# Substitutions in a minibinder against an NlpC family hydrolase

The target is a cell wall-associated NlpC family hydrolase from Novosphingobium, possibly a single domain: MTEVTMTGESLTGKNLAAAASRLAGTRFAPHGRDPATGLDCLGLLLAAMAACGERPALSAHYSVRRRGEADALATAMRLGLIDANGPVEPGDVLLVRCSPVHVHVLIALGGDRFVHAHAGLGKVVVGARDPDWPLLRHWRLSPSA

The starting binder has 82 residues: SEFRRRMEEALSGALDRIDRAIEDPELEDEDIFDAFQLNMQELAEKFQGDLEDPETLRERLRLAKAAFAIVDLALLRRERRR

Structure prediction before any mutation:
């Protein structure tokens, strides 16, 4: 019986937000999955989740295309994220369109504060959502099984 | 300002590399974008200290956003030609 140890209770919106916030300043790298060498937007989400508890390794397929909305949705489903409605809460995951050909992932800290891996600044940063980035999806961790 | 001039020169080099890559039919769009992201990350490390000044940070964000927009549009046009 191990359902209490490292799952549900450890991976909450609050804990995810806190873990992501502690990754601010981490180096950016395309396809980066290791905080020691660099993270991209998906790598940031995976690293924050790992700090809260184990999650299955993400499929290698995520990095193959333009990281379009369909690929991002499939990834979110595999990570246990579900559609959310209403106000953004700490630990919510936003998918935004940062260009005609790319999407981006933000992790909410509460208020208009988000953590994301910023290629232009070369690191994970905290900031307000760019108003030029339309919201495509609003996700939240599903309840623990 | 001197920061802006230095940054624009470095960006010009990165964009020139992208211009050449766009014309190579053997390269995948994802590889071209990844190379550009690496160039931007290297530039970010080169100019790391400048991020503490708010005006410099704002200018850097503006320049990076413009550079990504140029590359993204070029990749979109490339996709439509292929």
């Amino acid at each position: 019986m191990t359902e209490v140890t490292m799952t549900g209770e450890s991976l909450t919106g609050k804990n995810l937000a806190a873990a992501a916030s502690r990754l601010a300043g981490t180096r950016f790298a395309p396809h980066g999955r290791d905080p020691a060498t660099g993270l991209d937007c998906l790598g940031l989400l995976l690293a924050a989740m790992a700090a809260c508890g184990e999650r299955p390794a993400l499929s290698a397929h995520y990095s193959v295309r333009r990281r379009g909305e369909a690929d991002a949705l499939a990834t979110a489903m595999r990570l246990g994220l579900i559609d959310a409605n209403g106000p953004v809460e700490p630990g919510d995951v936003l998918l935004v369109r940062c260009s005609p050909v790319h999407v981006h992932v933000l992790i909410a800290l509460g208020g208009d504060r988000f953590v994301h891996a910023h290629a232009g600044l070369g690191k994970v940063v905290v900031g307000a959502r760019d108003p030029d980035w339309p919201l495509l999806r609003h996700w939240r961790l599903s309840p623990s099984a | 300002s001197e920061f802006r001039r230095r940054m624009e020169e470095a960006l010009s080099g990165a964009l020139d590399r992208i211009d050449r890559a766009i014309e190579d039919p053997e390269l995948e769009d994802e590889d071209i974008f990844d190379a550009f992201q690496l160039n931007m990350q290297e530039l970010a490390e080169k100019f790391q200290g400048d991020l503490e000044d708010p005006e410099t940070l704002r200018e850097r964000l503006r320049l990076a956003k413009a550079a990504f927009a140029i590359v993204d549009l070029a990749l979109l046009r490339r996709e439509r030609r292929r």

The binder's second helix lies against a target loop bearing Arg27, Phe28, Pro30 and His31, and also reaches the target's Arg66 and His102. Its third helix runs along the target's Ala119, Gly120 and Leu121, extending to Asp130 and Asp132 and to the stretch from Ser99 to His102.

All structures here are models, and every verdict comes from a computed interface score, not a measured affinity. Each candidate is compared with the parent sequence, the best design so far. Substitutions are always in the binder.

## Alanine 69 to glutamine

Q: What does this longer, polar side chain do in helix 3?

A: The candidate ranks worse. Neither residue makes steady contact with the target, so the contacts do not explain the decline.

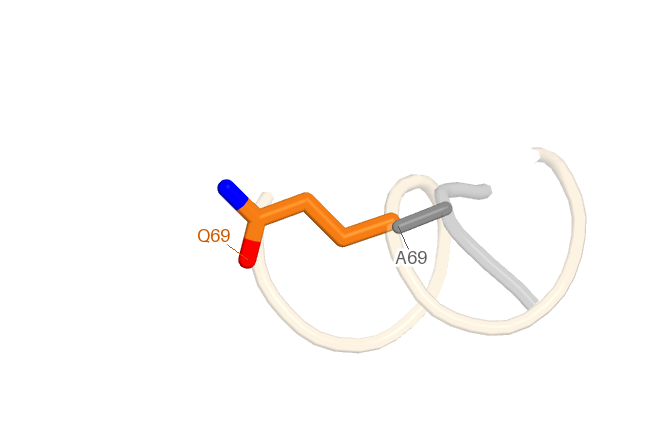
Alanine 69 to glutamine, with no target residue close enough to draw; close-ups show old side chains in gray, new ones in orange and target residues in blue. Dashes in these pictures mark polar contacts in a single prediction; a bond that most other predictions lack is treated as absent in the text.

## Aspartate 34 to asparagine

Q: What follows from removing this charge in helix 2?

A: Computed binding goes down sharply. The aspartate rests against the target's Pro30 and His31 and hydrogen-bonds to the histidine. Asparagine is similar in shape but differs in charge and hydrogen bonding, which may matter here, though the candidate cannot be placed reliably enough to tell.

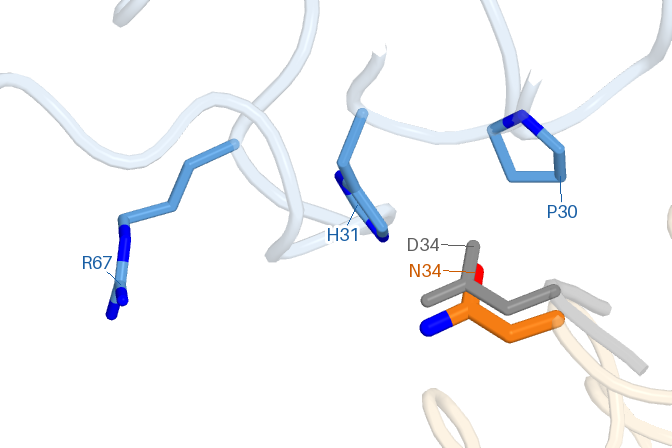
Aspartate 34 to asparagine, near target Pro30, His31 and Arg67.

## Phenylalanine 33 to histidine, leucine 38 to arginine, alanine 44 to glycine

Q: How do these helix 2 substitutions fare together?

A: They are predicted to bind worse. His33 gains a hydrogen bond to the target's His102 but drops phenylalanine's contact with Arg66. Arg38 still meets target Pro30, while Gly44 only grazes Leu121. Lost nonpolar contact may outweigh the polar gains, which include a salt bridge from binder Glu30 to target Arg65.

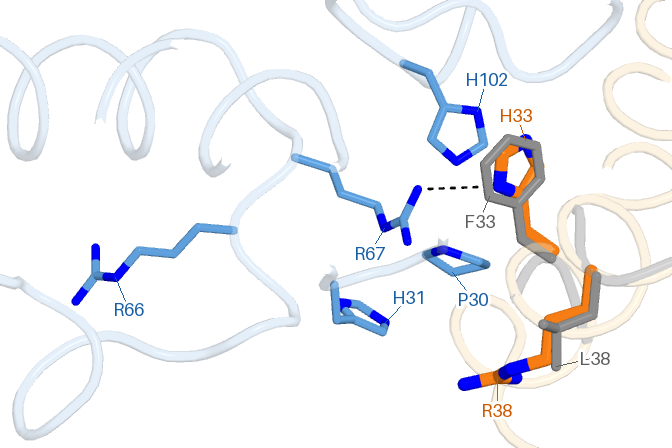
Phenylalanine 33 to histidine and leucine 38 to arginine, near target Pro30, His31, Arg66 and His102.

## Leucine 38 to asparagine, alanine 64 to glutamine, glutamate 79 to isoleucine

Q: What happens with this combination across both contacting helices?

A: It ranks far worse, with no dependable placement. In the parent sequence, Leu38 contacts the target's Pro30, Ala64 sits against Gly120, and Glu79 brushes Val101. Glutamine might crowd the spot alanine fills, but no substitution is isolated.

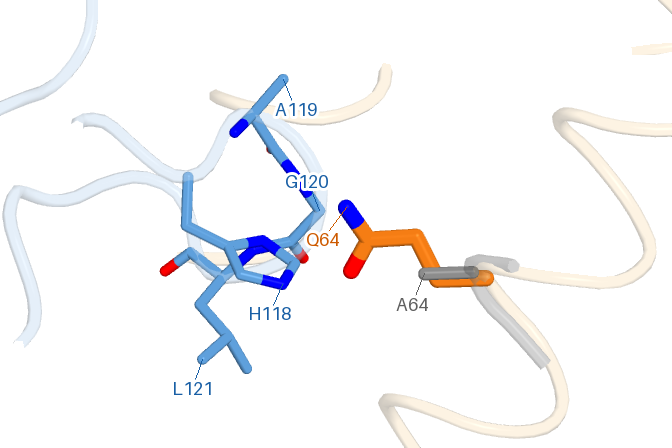
Alanine 64 to glutamine, overlaid on the parent's pose near target His118, Ala119, Gly120 and Leu121.

## Glutamate 30 to aspartate, leucine 51 to histidine, lysine 65 to alanine

Q: How does this set compare with the parent sequence?

A: It is far inferior by the score, and its position on the target is uncertain. Glu30 and Leu51 make only glancing contacts, whereas Lys65 forms salt bridges with the target's Asp130 and Asp132. Losing that positive charge is the likeliest cause.

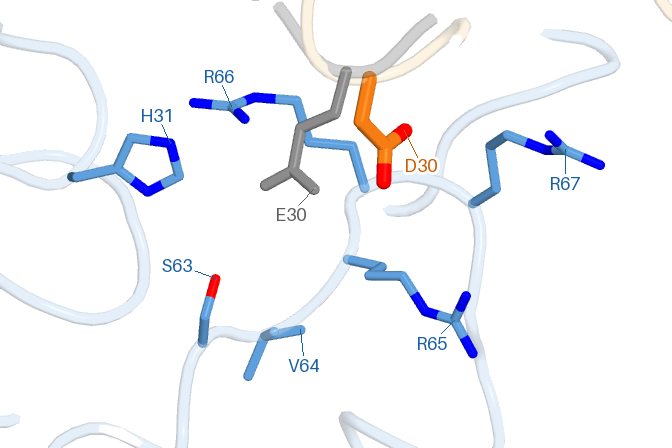
Glutamate 30 to aspartate, near target His31, Arg65, Arg66 and Arg67.

## Glutamate 30 to aspartate, glutamine 41 to alanine, aspartate 72 to glycine

Q: What comes of shortening these side chains?

A: The candidate is predicted to bind better and becomes the parent sequence, carrying all three substitutions forward. Asp30 has no steady contact. Ala41 gives up glutamine's hydrogen bond to the target's Arg27, and Gly72 gives up aspartate's bonds to Ser99 and His102.

Meanwhile, binder Met40 gains contact with target Gly120 as Ala64 loses it, and binder Leu73 reaches target Pro100. Smaller residues may let the helices settle differently, but the credit belongs to the set.

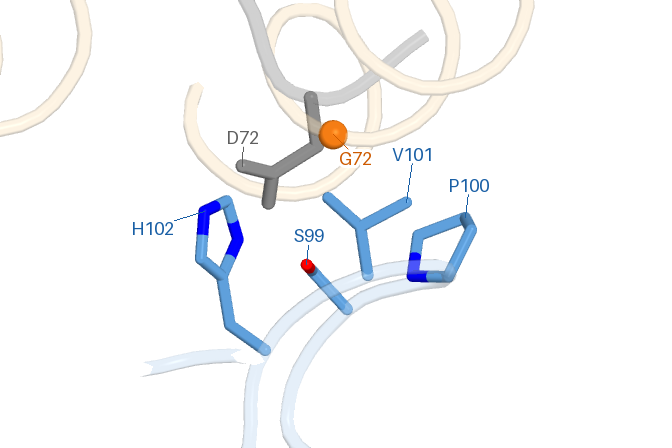
Aspartate 72 to glycine, near target Ser99, Pro100, Val101 and His102.

## Alanine 44 to phenylalanine, arginine 60 to glycine, phenylalanine 68 to methionine

Q: What is the effect of redistributing bulk across helices 2 and 3?

A: Computed binding falls steeply, and no trustworthy arrangement emerges. Ala44 and Arg60 both lean on the target's Leu121, and Phe68 on Ala119. A ring at 44 could crowd the leucine, while glycine at 60 removes a contact and may loosen the helix.

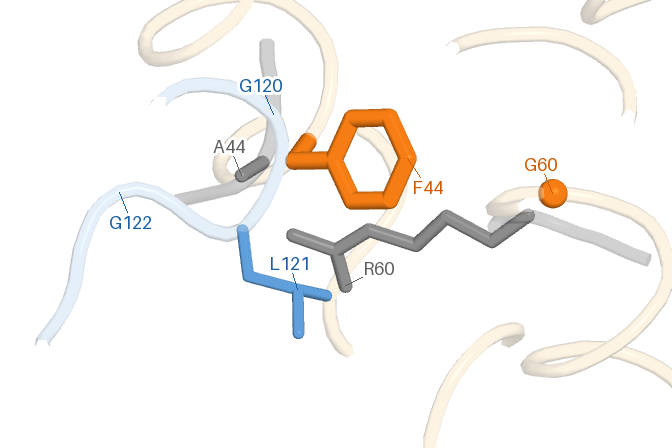
Alanine 44 to phenylalanine and arginine 60 to glycine, near target Gly120, Leu121 and Gly122.

## Aspartate 34 to phenylalanine

Q: How does an aromatic ring fare at this position?

A: It ranks far worse. In the current parent sequence, Asp34 both hydrogen-bonds to the target's His31 and forms a salt bridge with Arg66. Phenylalanine still lies against Pro30 and His31 but makes neither polar interaction, suggesting that nonpolar bulk is a poor substitute here.

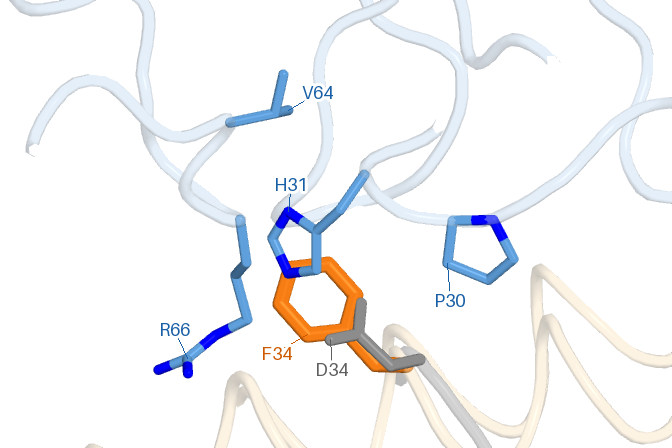
Aspartate 34 to phenylalanine, near target Pro30, His31, Val64 and Arg66.

## Aspartate 34 to glutamate, glutamine 37 to asparagine, leucine 76 to lysine

Q: What results from two length changes and a new positive charge?

A: The candidate is predicted to bind much worse and has no reliable docking. Glutamate extends the acid at 34. Asparagine shortens Gln37, which contacts the target's Phe28 and Ala119 and hydrogen-bonds to Arg66. Lysine puts charge where Leu76 meets the target's nonpolar Pro100 and Val101. Any could contribute.

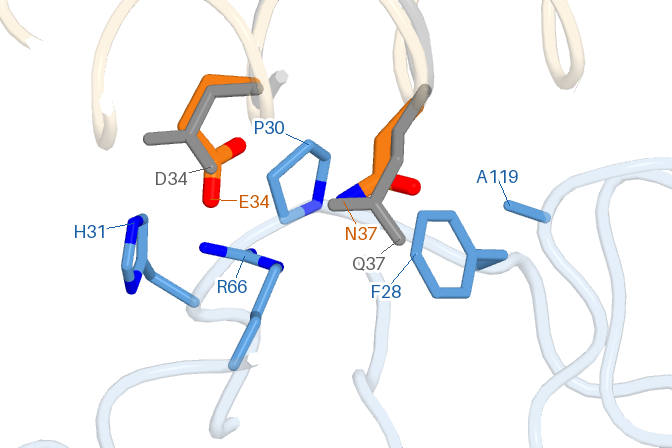
Aspartate 34 to glutamate and glutamine 37 to asparagine, overlaid on the parent's pose near target Phe28, Pro30, His31, Arg66 and Ala119.

## Glutamine 37 to methionine, alanine 41 to leucine, alanine 44 to valine

Q: How does a more hydrophobic helix 2 perform?

A: By the score it is far inferior, and its binding mode is unresolved. Methionine cannot reproduce glutamine's hydrogen bond to the target's Arg66. The other substitutions add bulk near the target's Phe28 and Leu121, where room may be limited.

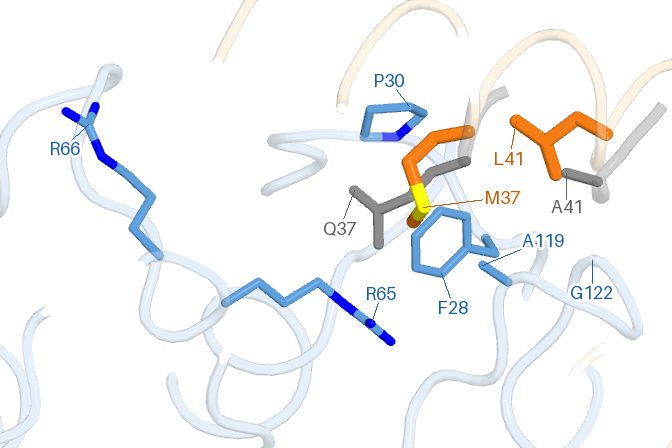
Glutamine 37 to methionine and alanine 41 to leucine, near target Phe28, Pro30, Arg66 and Ala119.

## Glutamine 37 to leucine, leucine 38 to phenylalanine, phenylalanine 68 to asparagine

Q: What does this exchange of polar and nonpolar groups do?

A: Computed binding goes down. Leu37 and Phe38 both settle on the target's Pro30, while glutamine's contacts with Phe28, Ala119 and Arg66 disappear. Asn68 trades contact with target Ala119 for a hydrogen bond to the Cys98 backbone. The new contacts apparently do not repay the losses.

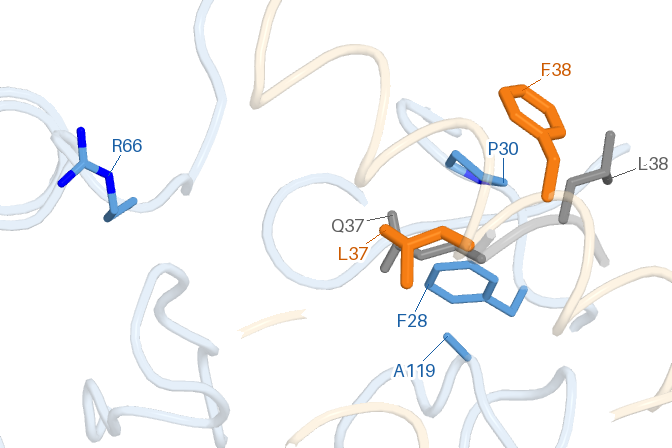
Glutamine 37 to leucine and leucine 38 to phenylalanine, near target Phe28, Pro30, Arg66 and Ala119.

## Lysine 65 to alanine

Q: What does this helix 3 substitution do alone?

A: It is predicted to bind far worse, leaving the binder without a convincing placement. Alanine has neither the reach nor the charge to pair with the target's Asp130 and Asp132. This supports the suspicion about the earlier combination that also removes Lys65.

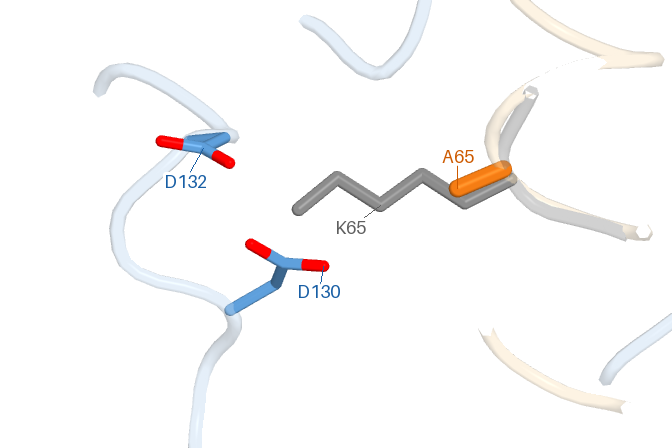
Lysine 65 to alanine, overlaid on the parent's pose near target Asp130 and Asp132.

## Methionine 40 to tyrosine, alanine 41 to threonine, lysine 65 to arginine

Q: How do larger side chains fare at these positions?

A: The candidate ranks much worse. Tyr40 keeps contact with the target's Gly120, Thr41 meets Phe28, and the new arginine retains both salt bridges. Binder Ala44 loses target Leu121, hinting at a shifted fit, but the contacts hardly explain so large a drop.

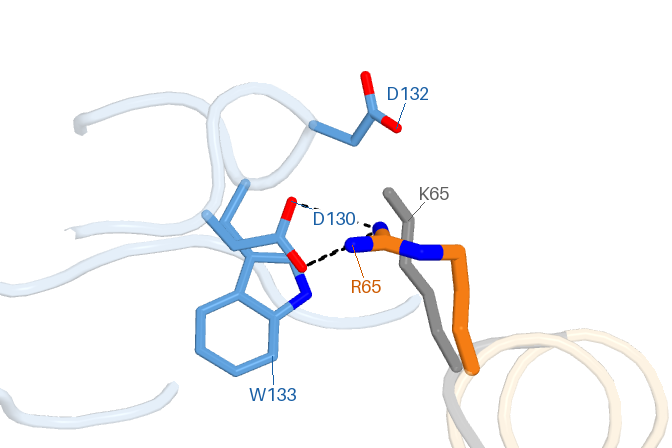
Lysine 65 to arginine, near target Asp130, Asp132 and Trp133.

## Leucine 75 to alanine

Q: What happens when this helix 3 leucine is trimmed?

A: Computed binding goes down a long way, and the modelled complex becomes doubtful. Leu75 only skims the target's Val101 and His102, so direct contacts explain little. It might support the binder's own fold.

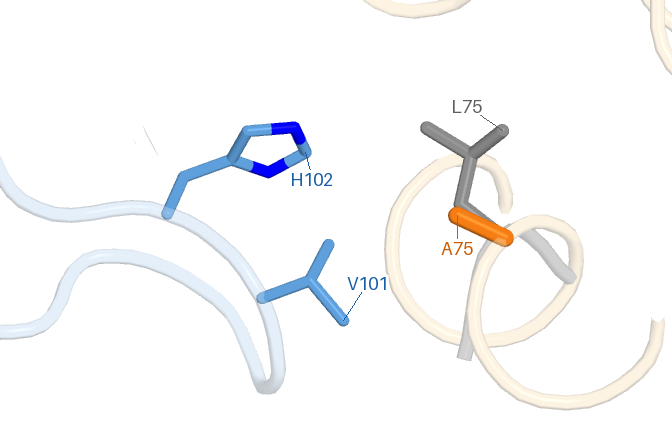
Leucine 75 to alanine, near target Val101 and His102.

## Aspartate 34 to glycine, glutamine 48 to glutamate, phenylalanine 68 to valine

Q: What follows from two smaller residues and a new acid?

A: The candidate ranks about level, and the parent sequence stays. Gly34 loses aspartate's polar interactions, Glu48 has no steady partner, and Val68 leaves the target's Ala119. Binder Met40 picks up Ala119 and binder Asp30 meets target Arg65, perhaps compensating. Asp34 is therefore dispensable in this combination, possibly because glycine puts no ill-fitting group in its place.

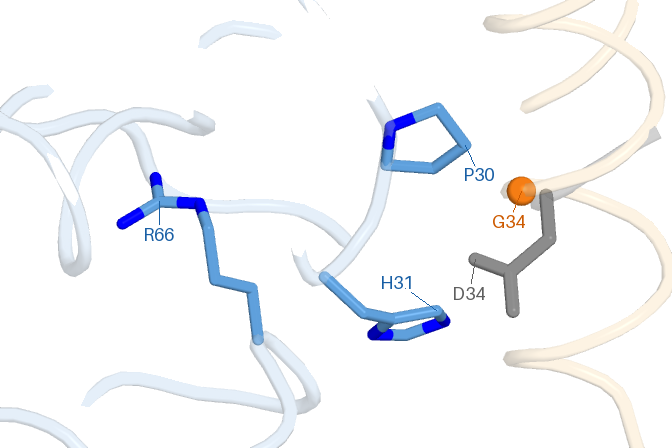
Aspartate 34 to glycine, near target Pro30, His31 and Arg66.

## Alanine 41 to methionine

Q: What does a long, flexible side chain do here?

A: Computed binding is essentially unchanged, so the substitution is not kept. Methionine rests on the target's Phe28 and Ala29, where alanine makes only light contact with Phe28. Binder Asp30 and Asp34 gain salt bridges to target arginines, while Leu73 loses target Pro100. Extra contacts need not bring a predicted gain.

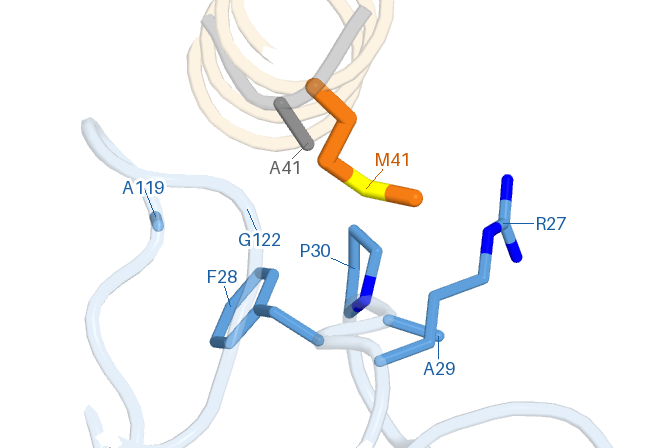
Alanine 41 to methionine, near target Phe28, Ala29, Ala119 and Gly122.

## Phenylalanine 33 to isoleucine, leucine 76 to valine, glutamate 79 to isoleucine

Q: How do beta-branched residues perform at these sites?

A: The result is far inferior by the score, with no credible placement. The set removes a ring against the target's Arg66 and His102, shortens the side chain on Pro100 and Val101, and eliminates Glu79's salt bridge to target Arg67. Beta branching may also strain the helices.

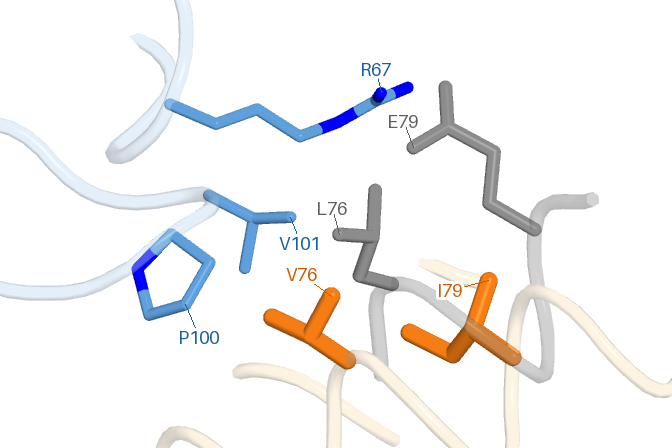
Leucine 76 to valine and glutamate 79 to isoleucine, overlaid on the parent's pose near target Arg67, Pro100 and Val101.

## Glutamine 37 to valine

Q: What does a short, nonpolar residue do here alone?

A: It is predicted to bind worse. Valine touches the target's Phe28 and Pro30 but loses Ala119 and the hydrogen bond to Arg66. Every candidate replacing Gln37 ranks worse, suggesting that its length and amide together suit this spot.

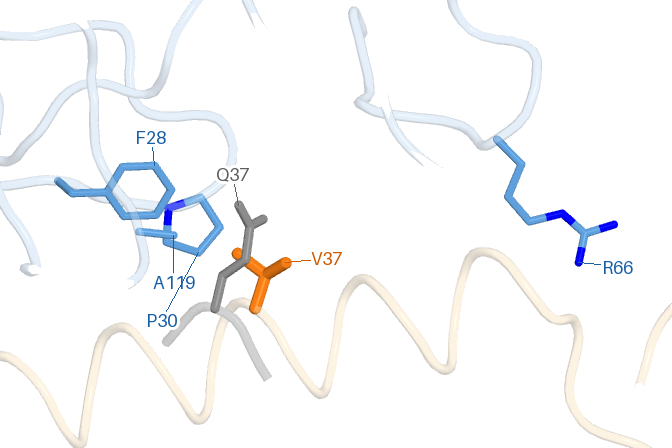
Glutamine 37 to valine, near target Phe28, Pro30, Arg66 and Ala119.

## Arginine 60 to tyrosine

Q: What comes of exchanging this helix 3 charge for a ring?

A: Computed binding goes up sharply, and the candidate becomes the parent sequence. Arginine contacts only the target's Leu121 in the preceding parent. Tyrosine covers both Gly120 and Leu121 and hydrogen-bonds to the Gly120 backbone. Binder Phe68 also reaches that glycine as Met40 leaves it. A flat ring with a polar tip plausibly suits this exposed backbone beside a leucine.

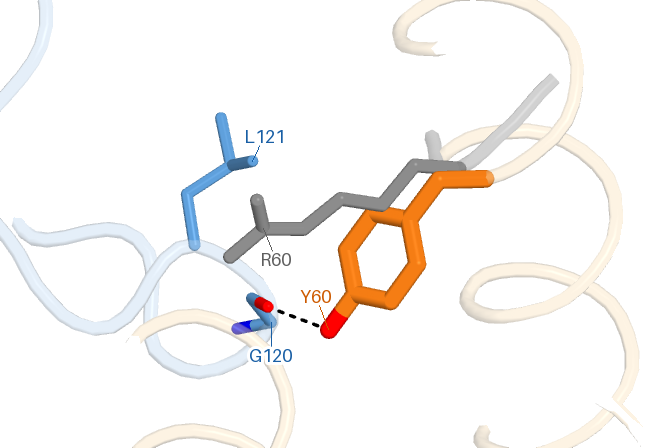
Arginine 60 to tyrosine, near target Gly120 and Leu121.

## The resulting design

The best design overall carries glutamate 30 to aspartate, glutamine 41 to alanine, arginine 60 to tyrosine and aspartate 72 to glycine. It ranks far better than the start, and its interface is predicted with confidence.

Its sequence is: SEFRRRMEEALSGALDRIDRAIEDPELEDDDIFDAFQLNMAELAEKFQGDLEDPETLREYLRLAKAAFAIVGLALLRRERRR

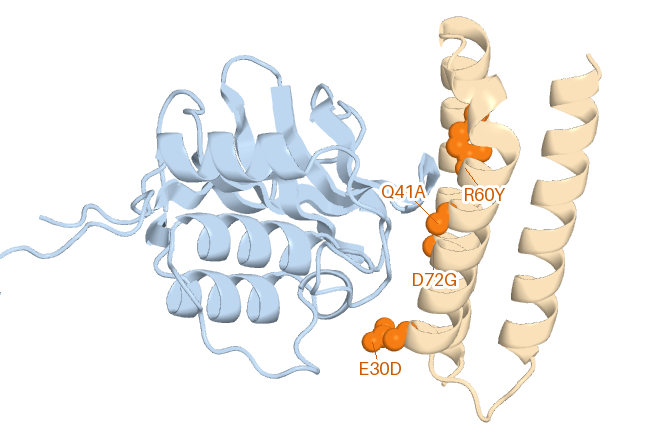
The final complex, with the target in pale blue, the binder in pale orange and side chains differing from the start as orange spheres.

## What this target wants from a binder

The predictions favor close coverage of the target's Ala119, Gly120 and Leu121. Tyrosine at binder position 60 has the clearest support, accompanied by Ala44, Leu61 and Phe68. The target's Asp130 and Asp132 call for a positive charge, with Lys65 the best-supported choice.

Along helix 2, the models favor Gln37 against the target's Phe28 and Ala119, and Asp34 beside Pro30 and His31. Binder Asp30 and Glu45 pair with target Arg66 and Arg27, respectively. Binder Phe33 on target His102 and Leu76 on Pro100 and Val101 add packing, though neither is tested alone. Small residues at 41 and 72 are favored as part of a set, and 41 also tolerates methionine.

The predictions argue against asparagine or phenylalanine at binder position 34, valine at 37, alanine at 65 or 75, and glutamine at 69. The results at 69 and 75 suggest caution even where a residue has little or no contact with the target.